# Fitting a minibinder to a HEAT repeat surface

A tryptophan lies one helical turn from an arginine, offering a binder a broad ring to lean on and a positive charge to pair with. This is one side of a site on a HEAT repeat domain-containing protein from Pirellulaceae, shown here as what may be a single domain. All structures and outcomes below come from computation, with nothing measured in the lab.

The target sequence: MPSLKENCLEPSQIIQDLSAAEASKRLAAAEACAKQPELAKMAVIPLCRVASDPDEQVVEWASAALEEMGPPSSDELDALVGMFSAEEATAYWAVTLVGRLKPRDVAVSKRLAELIVAAPTPDEVRNRAIWAIDQIGSSGPEVQQALEQAAQSQNPRTSRLATKALSKG

The starting minibinder, 72 residues long: GVESMTPEEQRARIRELAKAGDVAGMEKMFDELIAVYKKVPDKNSDVARELRINMGALARALGYENELEEMI

Co-folded model of the target and the binder:
């Protein structure tokens, strides 16, 4: 069994190791976060960054950690919104965490709507932004227009998700 | 079946299926893990967490992330 001492001792070490040059350190830290959701909540931003890691196992453990951690602190909202334009997997998880946080900030809902309509947005990020809009319960003209546009998408999953979100109204 | 496998064995099988592009095998395993998960009494247990980790990996490979999120 690998030693759990490093994973149990210091959240600051976990955060540091998620940025380490050595893939083995990033991997161990990501796995620790996946198995201890309270550590994941302390490492949200670096976890989102390593969701796009070049090492596939780091990506999988980071994704598992982000899946298990639940909603982030509201203090992290601005940083997460800033990641909507990052690499696809990082943006996907940032959008996910904002959807879990369910902020009432109209500016966030407008930013999600912009993400949905923008042509360069990867389909997985667009689909997750539609999911987040639905979770937040956003309404308003920008959200309505974004969902109507997405309902006409050539991507069948996108059009189905948008149509569902519109029907809940 | 998946019930006799450790979480690590499940992860290794998932990697094999994904490498092979075996969508049908991944969907079968996803359904099997969901069935096991529904029977776990304590959803806060380590057993439940390990199942969710592996269910999540399959959902990401198959594109079922939103559906999994609603279910769990």
């Amino acid at each position: 069994m690998p030693s759990l001492k490093e994973n149990c001792l210091e959240p600051s070490q976990i955060i540091q190791d998620l940025s380490a040059a050595e893939a083995s350190k990033r991997l161990a830290a990501a796995e620790a976060c996946a198995k201890q959701p309270e550590l994941a909540k302390m490492a949200v931003i670096p976890l989102c960054r390593v969701a796009s890691d070049p090492d596939e196992q780091v990506v999988e453990w980071a994704s598992a950690a982000l899946e298990e951690m639940g909603p982030p602190s509201s203090d992290e909202l601005d940083a997460l919104v800033g990641m909507f334009s990052a690499e696809e997997a990082t943006a996907y998880w940032a959008v996910t965490l904002v959807g879990r946080l369910k902020p009432r900030d109209v500016a966030v809902s407008k930013r999600l709507a912009e993400l949905i309509v923008a042509a360069p947005t990867p389909d997985e990020v667009r689909n997750r932004a539609i999911w987040a809009i639905d979770q937040i319960g956003s309404s308003g003209p920008e959200v309505q227009q974004a969902l109507e546009q997405a309902a006409q998408s050539q991507n069948p999953r996108t059009s189905r998700l948008a149509t569902k979100a519109l029907s809940k109204g | 079946g998946v019930e006799s496998m450790t979480p690590e064995e499940q992860r290794a099988r998932i990697r094999e299926l994904a490498k092979a592009g075996d969508v049908a095998g991944m969907e079968k395993m996803f359904d099997e893990l969901i069935a096991v998960y529904k029977k776990v009494p304590d959803k806060n247990s380590d057993v439940a967490r390990e199942l969710r980790i592996n269910m999540g990996a399959l959902a990401r490979a198959l594109g079922y992330e939103n559906e999994l999120e609603e279910m769990i």

That pair is the target's W131 and R128. They lie in a basic patch, together with R157 and K164, that faces the binder's helix 4. The binder's helix 3 crosses a more acidic stretch, including target E60, E67 and E68. Each trial makes one or two swaps in the reference, the best design so far.

## Helix 3 and the tail

Would E50→S/I53→V make the binder better? Probably not; predicted binding is worse. In the reference, binder I53 rests on target W61 and A64, while E50 only grazes target K35. The variant cannot be placed with confidence. Shortening I53 may cost nonpolar contact, but either swap could be responsible.

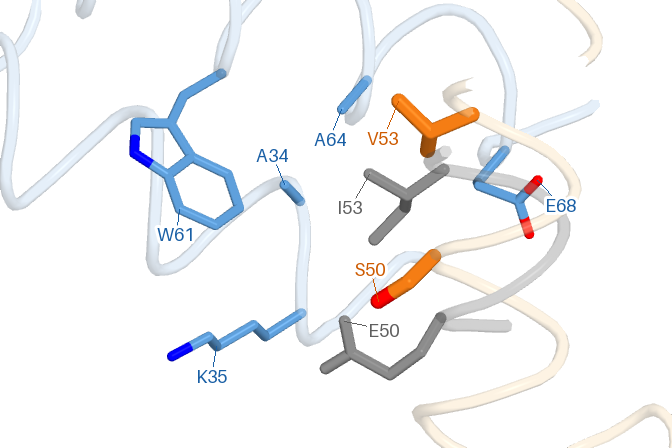
Binder E50→S/I53→V near target K35, W61 and A64, with old side chains gray, new ones orange and target residues blue. Each close-up shows one of several predicted models, with close polar atoms joined by dashes; some don't hold up in repeat predictions, and the text doesn't count them.

Is the I72→F variant a stronger or weaker binder than the reference? Neither; it is predicted to be about on par. The binder's last residue brushes target E67 as an isoleucine and finds no lasting partner as a phenylalanine. A larger hydrophobic group seems to have little to do here.

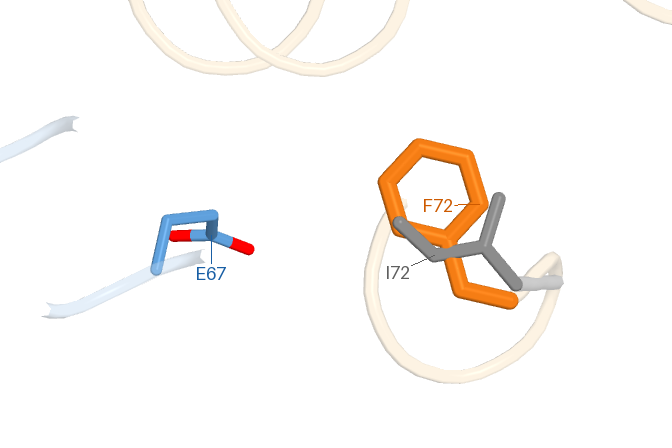
Binder I72→F beside target E67.

## Helix 1 and the start of helix 4

Is A18→K/E65→Y harmful or helpful to the complex? Helpful, by prediction, and it becomes the reference. Binder A18 had no regular partner, whereas K18 forms a salt bridge with target E60. Binder Y65 lies against target Y92 as E65 did, giving up a salt bridge to target R157 but also removing a negative charge near target E124. The credit could belong to either swap.

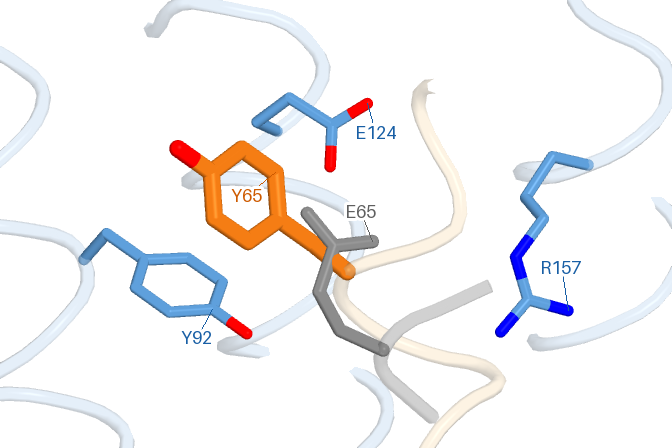
Binder E65→Y among target Y92, E124 and R157.

Is this binder improved by Y65→D? In the model it appears so, and D65 is carried forward. The tyrosine simply leaned on target Y92. The aspartate keeps that contact, adds a hydrogen bond to it, and holds target R128 through both a salt bridge and a backbone hydrogen bond. A short acid appears well matched to these polar partners. The binder also shifts, so that R15 takes over from K18 in pairing with target E60.

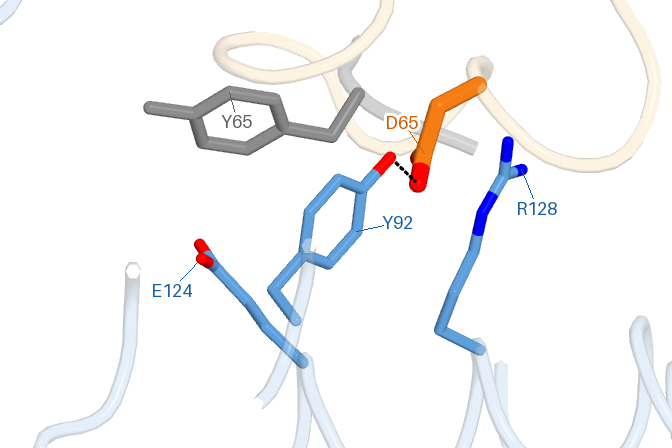
Binder Y65→D among target Y92, E124 and R128.

## Across helices 3 and 4

Is R49→I/E67→Q an improvement over the reference? No, it is predicted to be a large step backward. Binder R49 hydrogen-bonds to the backbone of target A34 and lies along target E68, both of which isoleucine only skims. Binder E67 had grazed target L161, while Q67 settles on target W131 in a shifted pose. Losing the arginine's polar reach may hurt, though the swaps cannot be separated.

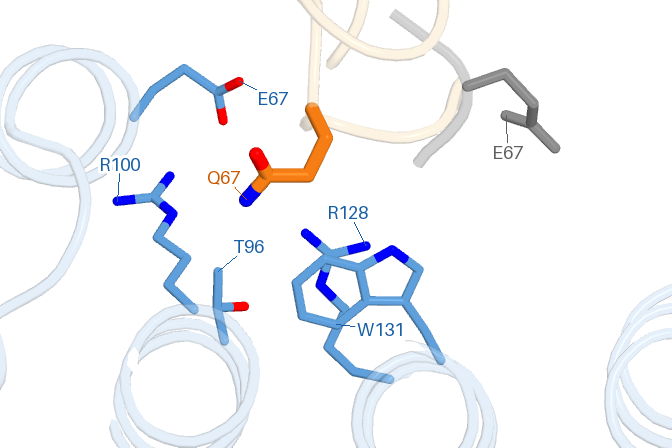
Binder E67→Q near target R128 and W131, with the old binder laid onto the new pose.

Does R49→K/R52→N improve, impair or maintain binding? It likely maintains it. Binder K49 stays against target E68 but drops the bond to A34, and N52 replaces a salt bridge to E68 with a hydrogen bond. The A34 bond therefore looks dispensable, and long or polar substitutes may be enough here.

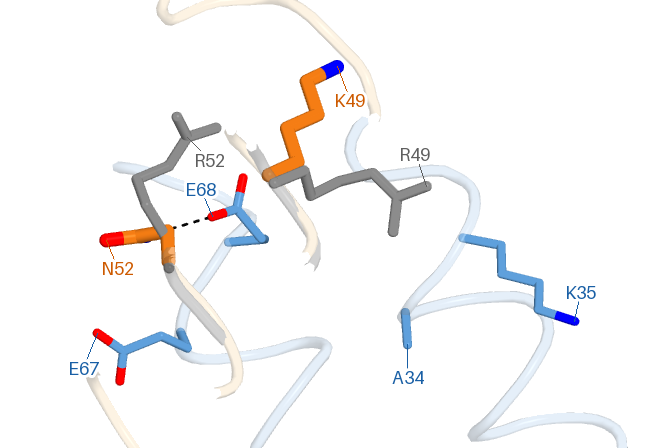
Binder R49→K/R52→N near target A34 and E68.

Would E3→M/N66→E make the binder better? Probably not; the prediction is far worse. Binder position 3 has no settled contact either way. Binder E66 still touches target W131 and L161, but trades the asparagine's hydrogen bond to target R128 for a salt bridge with R160. Neighbouring D65 also loses its backbone bond to R128. This points toward position 66, without isolating it.

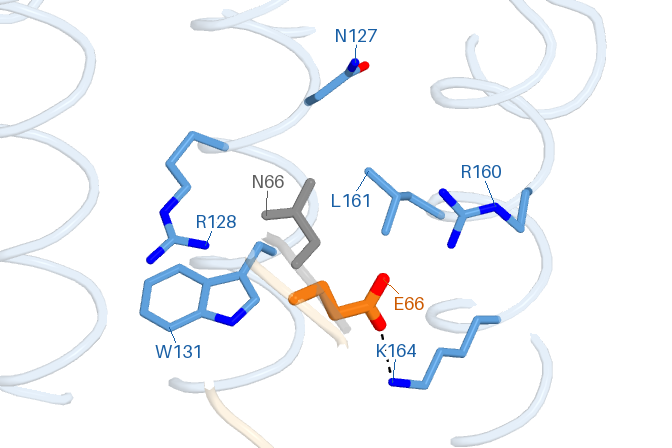
Binder N66→E among target R128, W131, R160 and L161.

Does R60→K give a stronger or weaker binder? Weaker, as modelled. Binder R60 forms a salt bridge with target E67 and lies against target Y92 and W93, while lysine keeps only Y92. The charge is unchanged, so arginine's flat guanidinium group probably matters: it can meet an acid and aromatic rings at once.

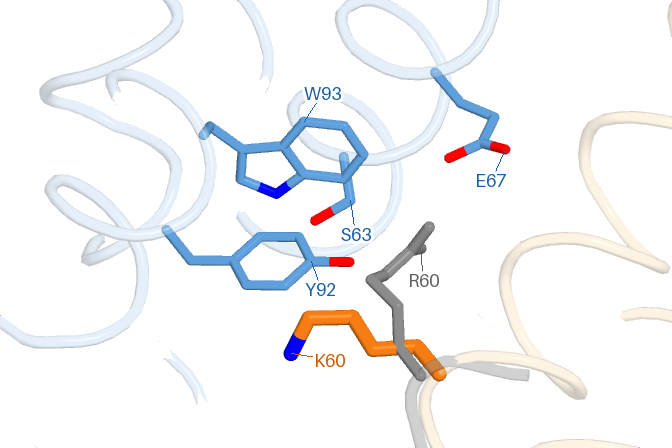
Binder R60→K near target E67, Y92 and W93.

Is L62→D/G63→Q harmful or helpful? It is predicted to be very harmful. Binder L62 had no stable target contact and G63 just reached target R157. Their replacements make only glancing contacts in that area, while the pose moves and binder R60 leaves target Y92. The cause may lie within the binder, since leucine often supports a core and glycine often permits a tight turn.

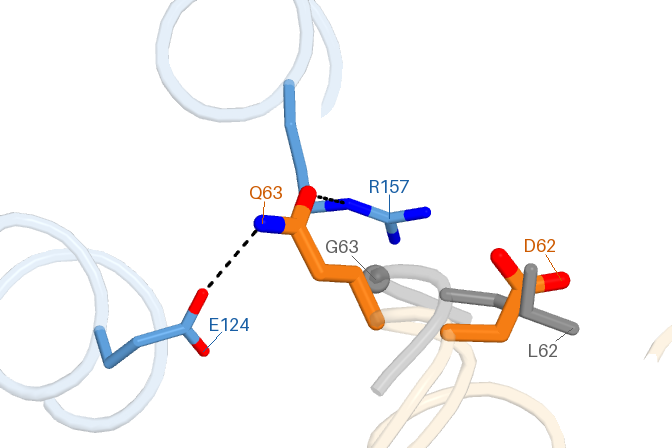
Binder L62→D/G63→Q near target E124 and R157.

## Helix 4 and the outlying positions

Is the binder improved by R15→V/N66→S? It appears not; predicted binding worsens. Binder R15 paired with target E56 and E60, and N66 met target R128, W131 and L161. Neither shorter replacement holds on to the target. Binder K18 picks up target E60 in the shifted pose, but that does not make up for the two swaps.

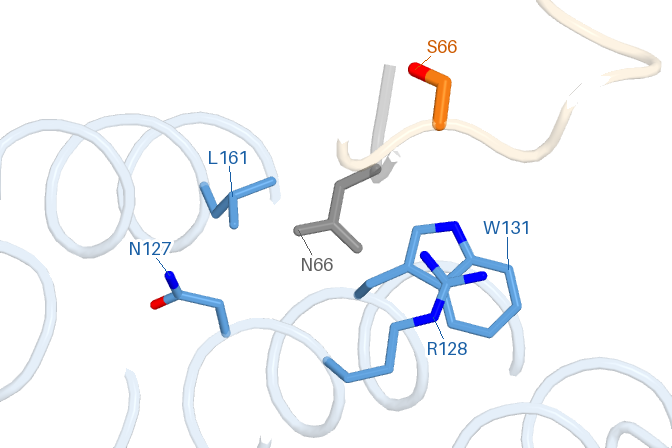
Binder N66→S near target R128, W131 and L161.

Is E70→V an improvement over the reference? No, the model ranks it far lower. Binder E70 forms a salt bridge with target K164, and valine finds no partner. Distant contacts go too, including binder R60's bridge to target E67, so this acid may help keep the whole binder seated. Valine is also a poor helix former.

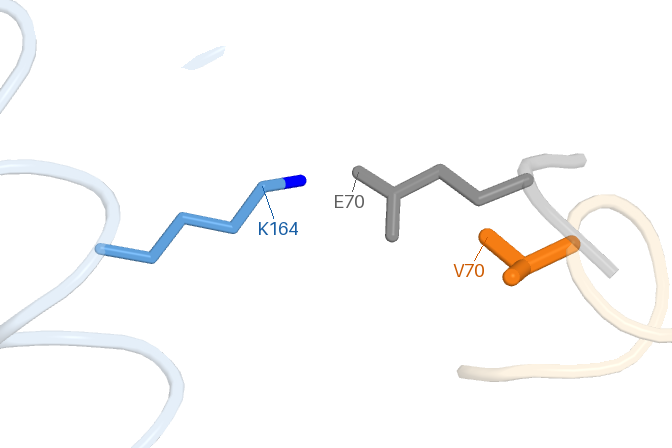
Binder E70→V beside target K164.

Does D65→L improve, impair or maintain binding? It likely impairs it severely. Leucine still touches target Y92, but the aspartate's polar bonds to Y92 and R128 vanish and the pose shifts. As with tyrosine at this position, merely covering the ring seems a poor substitute for those bonds.

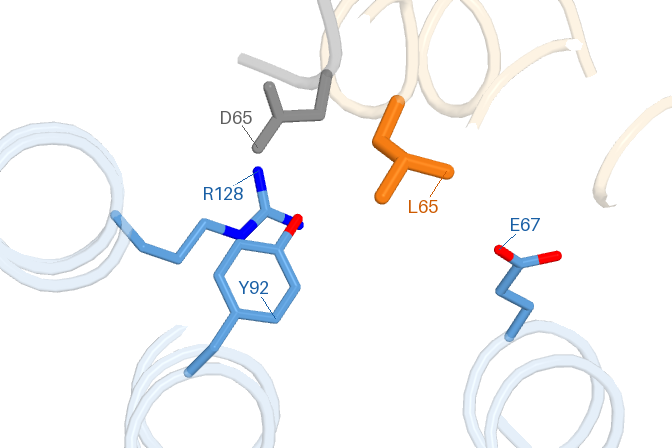
Binder D65→L near target Y92 and R128.

Would P41→K/Y64→E make the binder better? Probably yes, and both swaps enter the reference. Binder position 41, in a loop, has no consistent target contact before or after. Binder Y64 had none either, while E64 just reaches target R157, and nearby N66 gains a hydrogen bond to the backbone of target N127. Another acid may suit this basic patch, but these modest changes do not settle which swap helps.

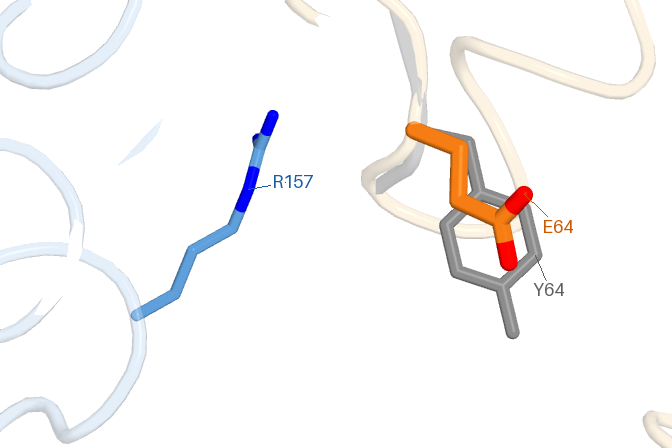
Binder Y64→E beside target R157.

Is the E69→N variant stronger or weaker than the reference? It is predicted to be much weaker. Binder E69 only brushes target Q135, and N69 has no steady partner, so direct contacts do not explain the drop. The pose moves, taking binder R52 and I53 out of their packing against target E68. Lost negative charge or a less stable helix could be involved.

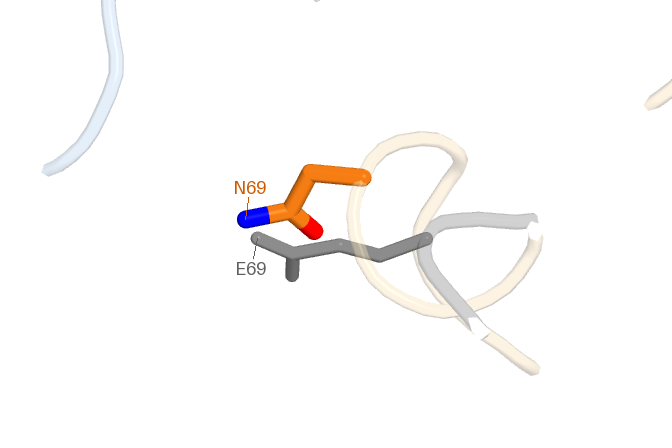
Binder E69→N, with the old binder laid onto the new pose.

Is N66→Q harmful or helpful to the complex? Strongly harmful, by prediction. Binder N66 hydrogen-bonds to target R128 and the backbone of N127. Glutamine remains on target W131 but bonds to R157 instead. The amide is the same and only one methylene is added, which suggests that reach is critical here.

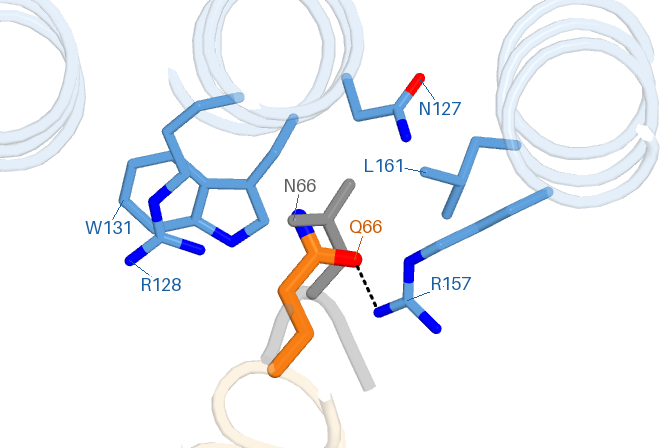
Binder N66→Q among target N127, R128, W131 and R157.

## What this surface asks for

The best design carries A18→K/P41→K/Y64→E/E65→D relative to the start. Its predicted binding is far better, and its interface is modelled with confidence.

The final sequence: GVESMTPEEQRARIRELKKAGDVAGMEKMFDELIAVYKKVKDKNSDVARELRINMGALARALGEDNELEEMI

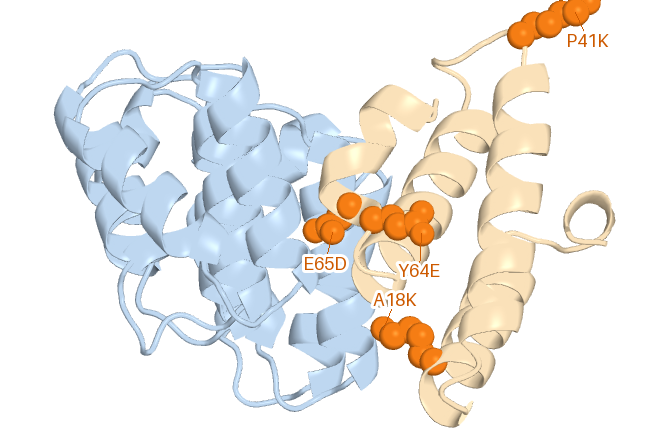
The final complex, with the target pale blue, the binder pale orange and side chains that differ from the start as orange spheres.

At the basic patch, the predictions favor short, precisely placed polar groups on the binder: aspartate at 65 to engage target Y92, R128 and R157, and asparagine at 66 to bond with target N127 and R128 while resting on W131. They also favor keeping binder E70 and E69, although the latter's role is unclear.

Across the acidic stretch, they favor arginine at binder position 60, where it spans target E67, Y92 and W93. Binder R15 near target E60, I53 against target A64 and E68, and the L62–G63 turn also look worth keeping, though each was changed only alongside another swap. Binder positions 49 and 52 accept lysine and asparagine together, and 72 tolerates phenylalanine.

Above all, the predictions argue against hydrophobic replacements for the binder's acids at 65 and 70, and against assuming that a similar side chain will do at 60 or 66.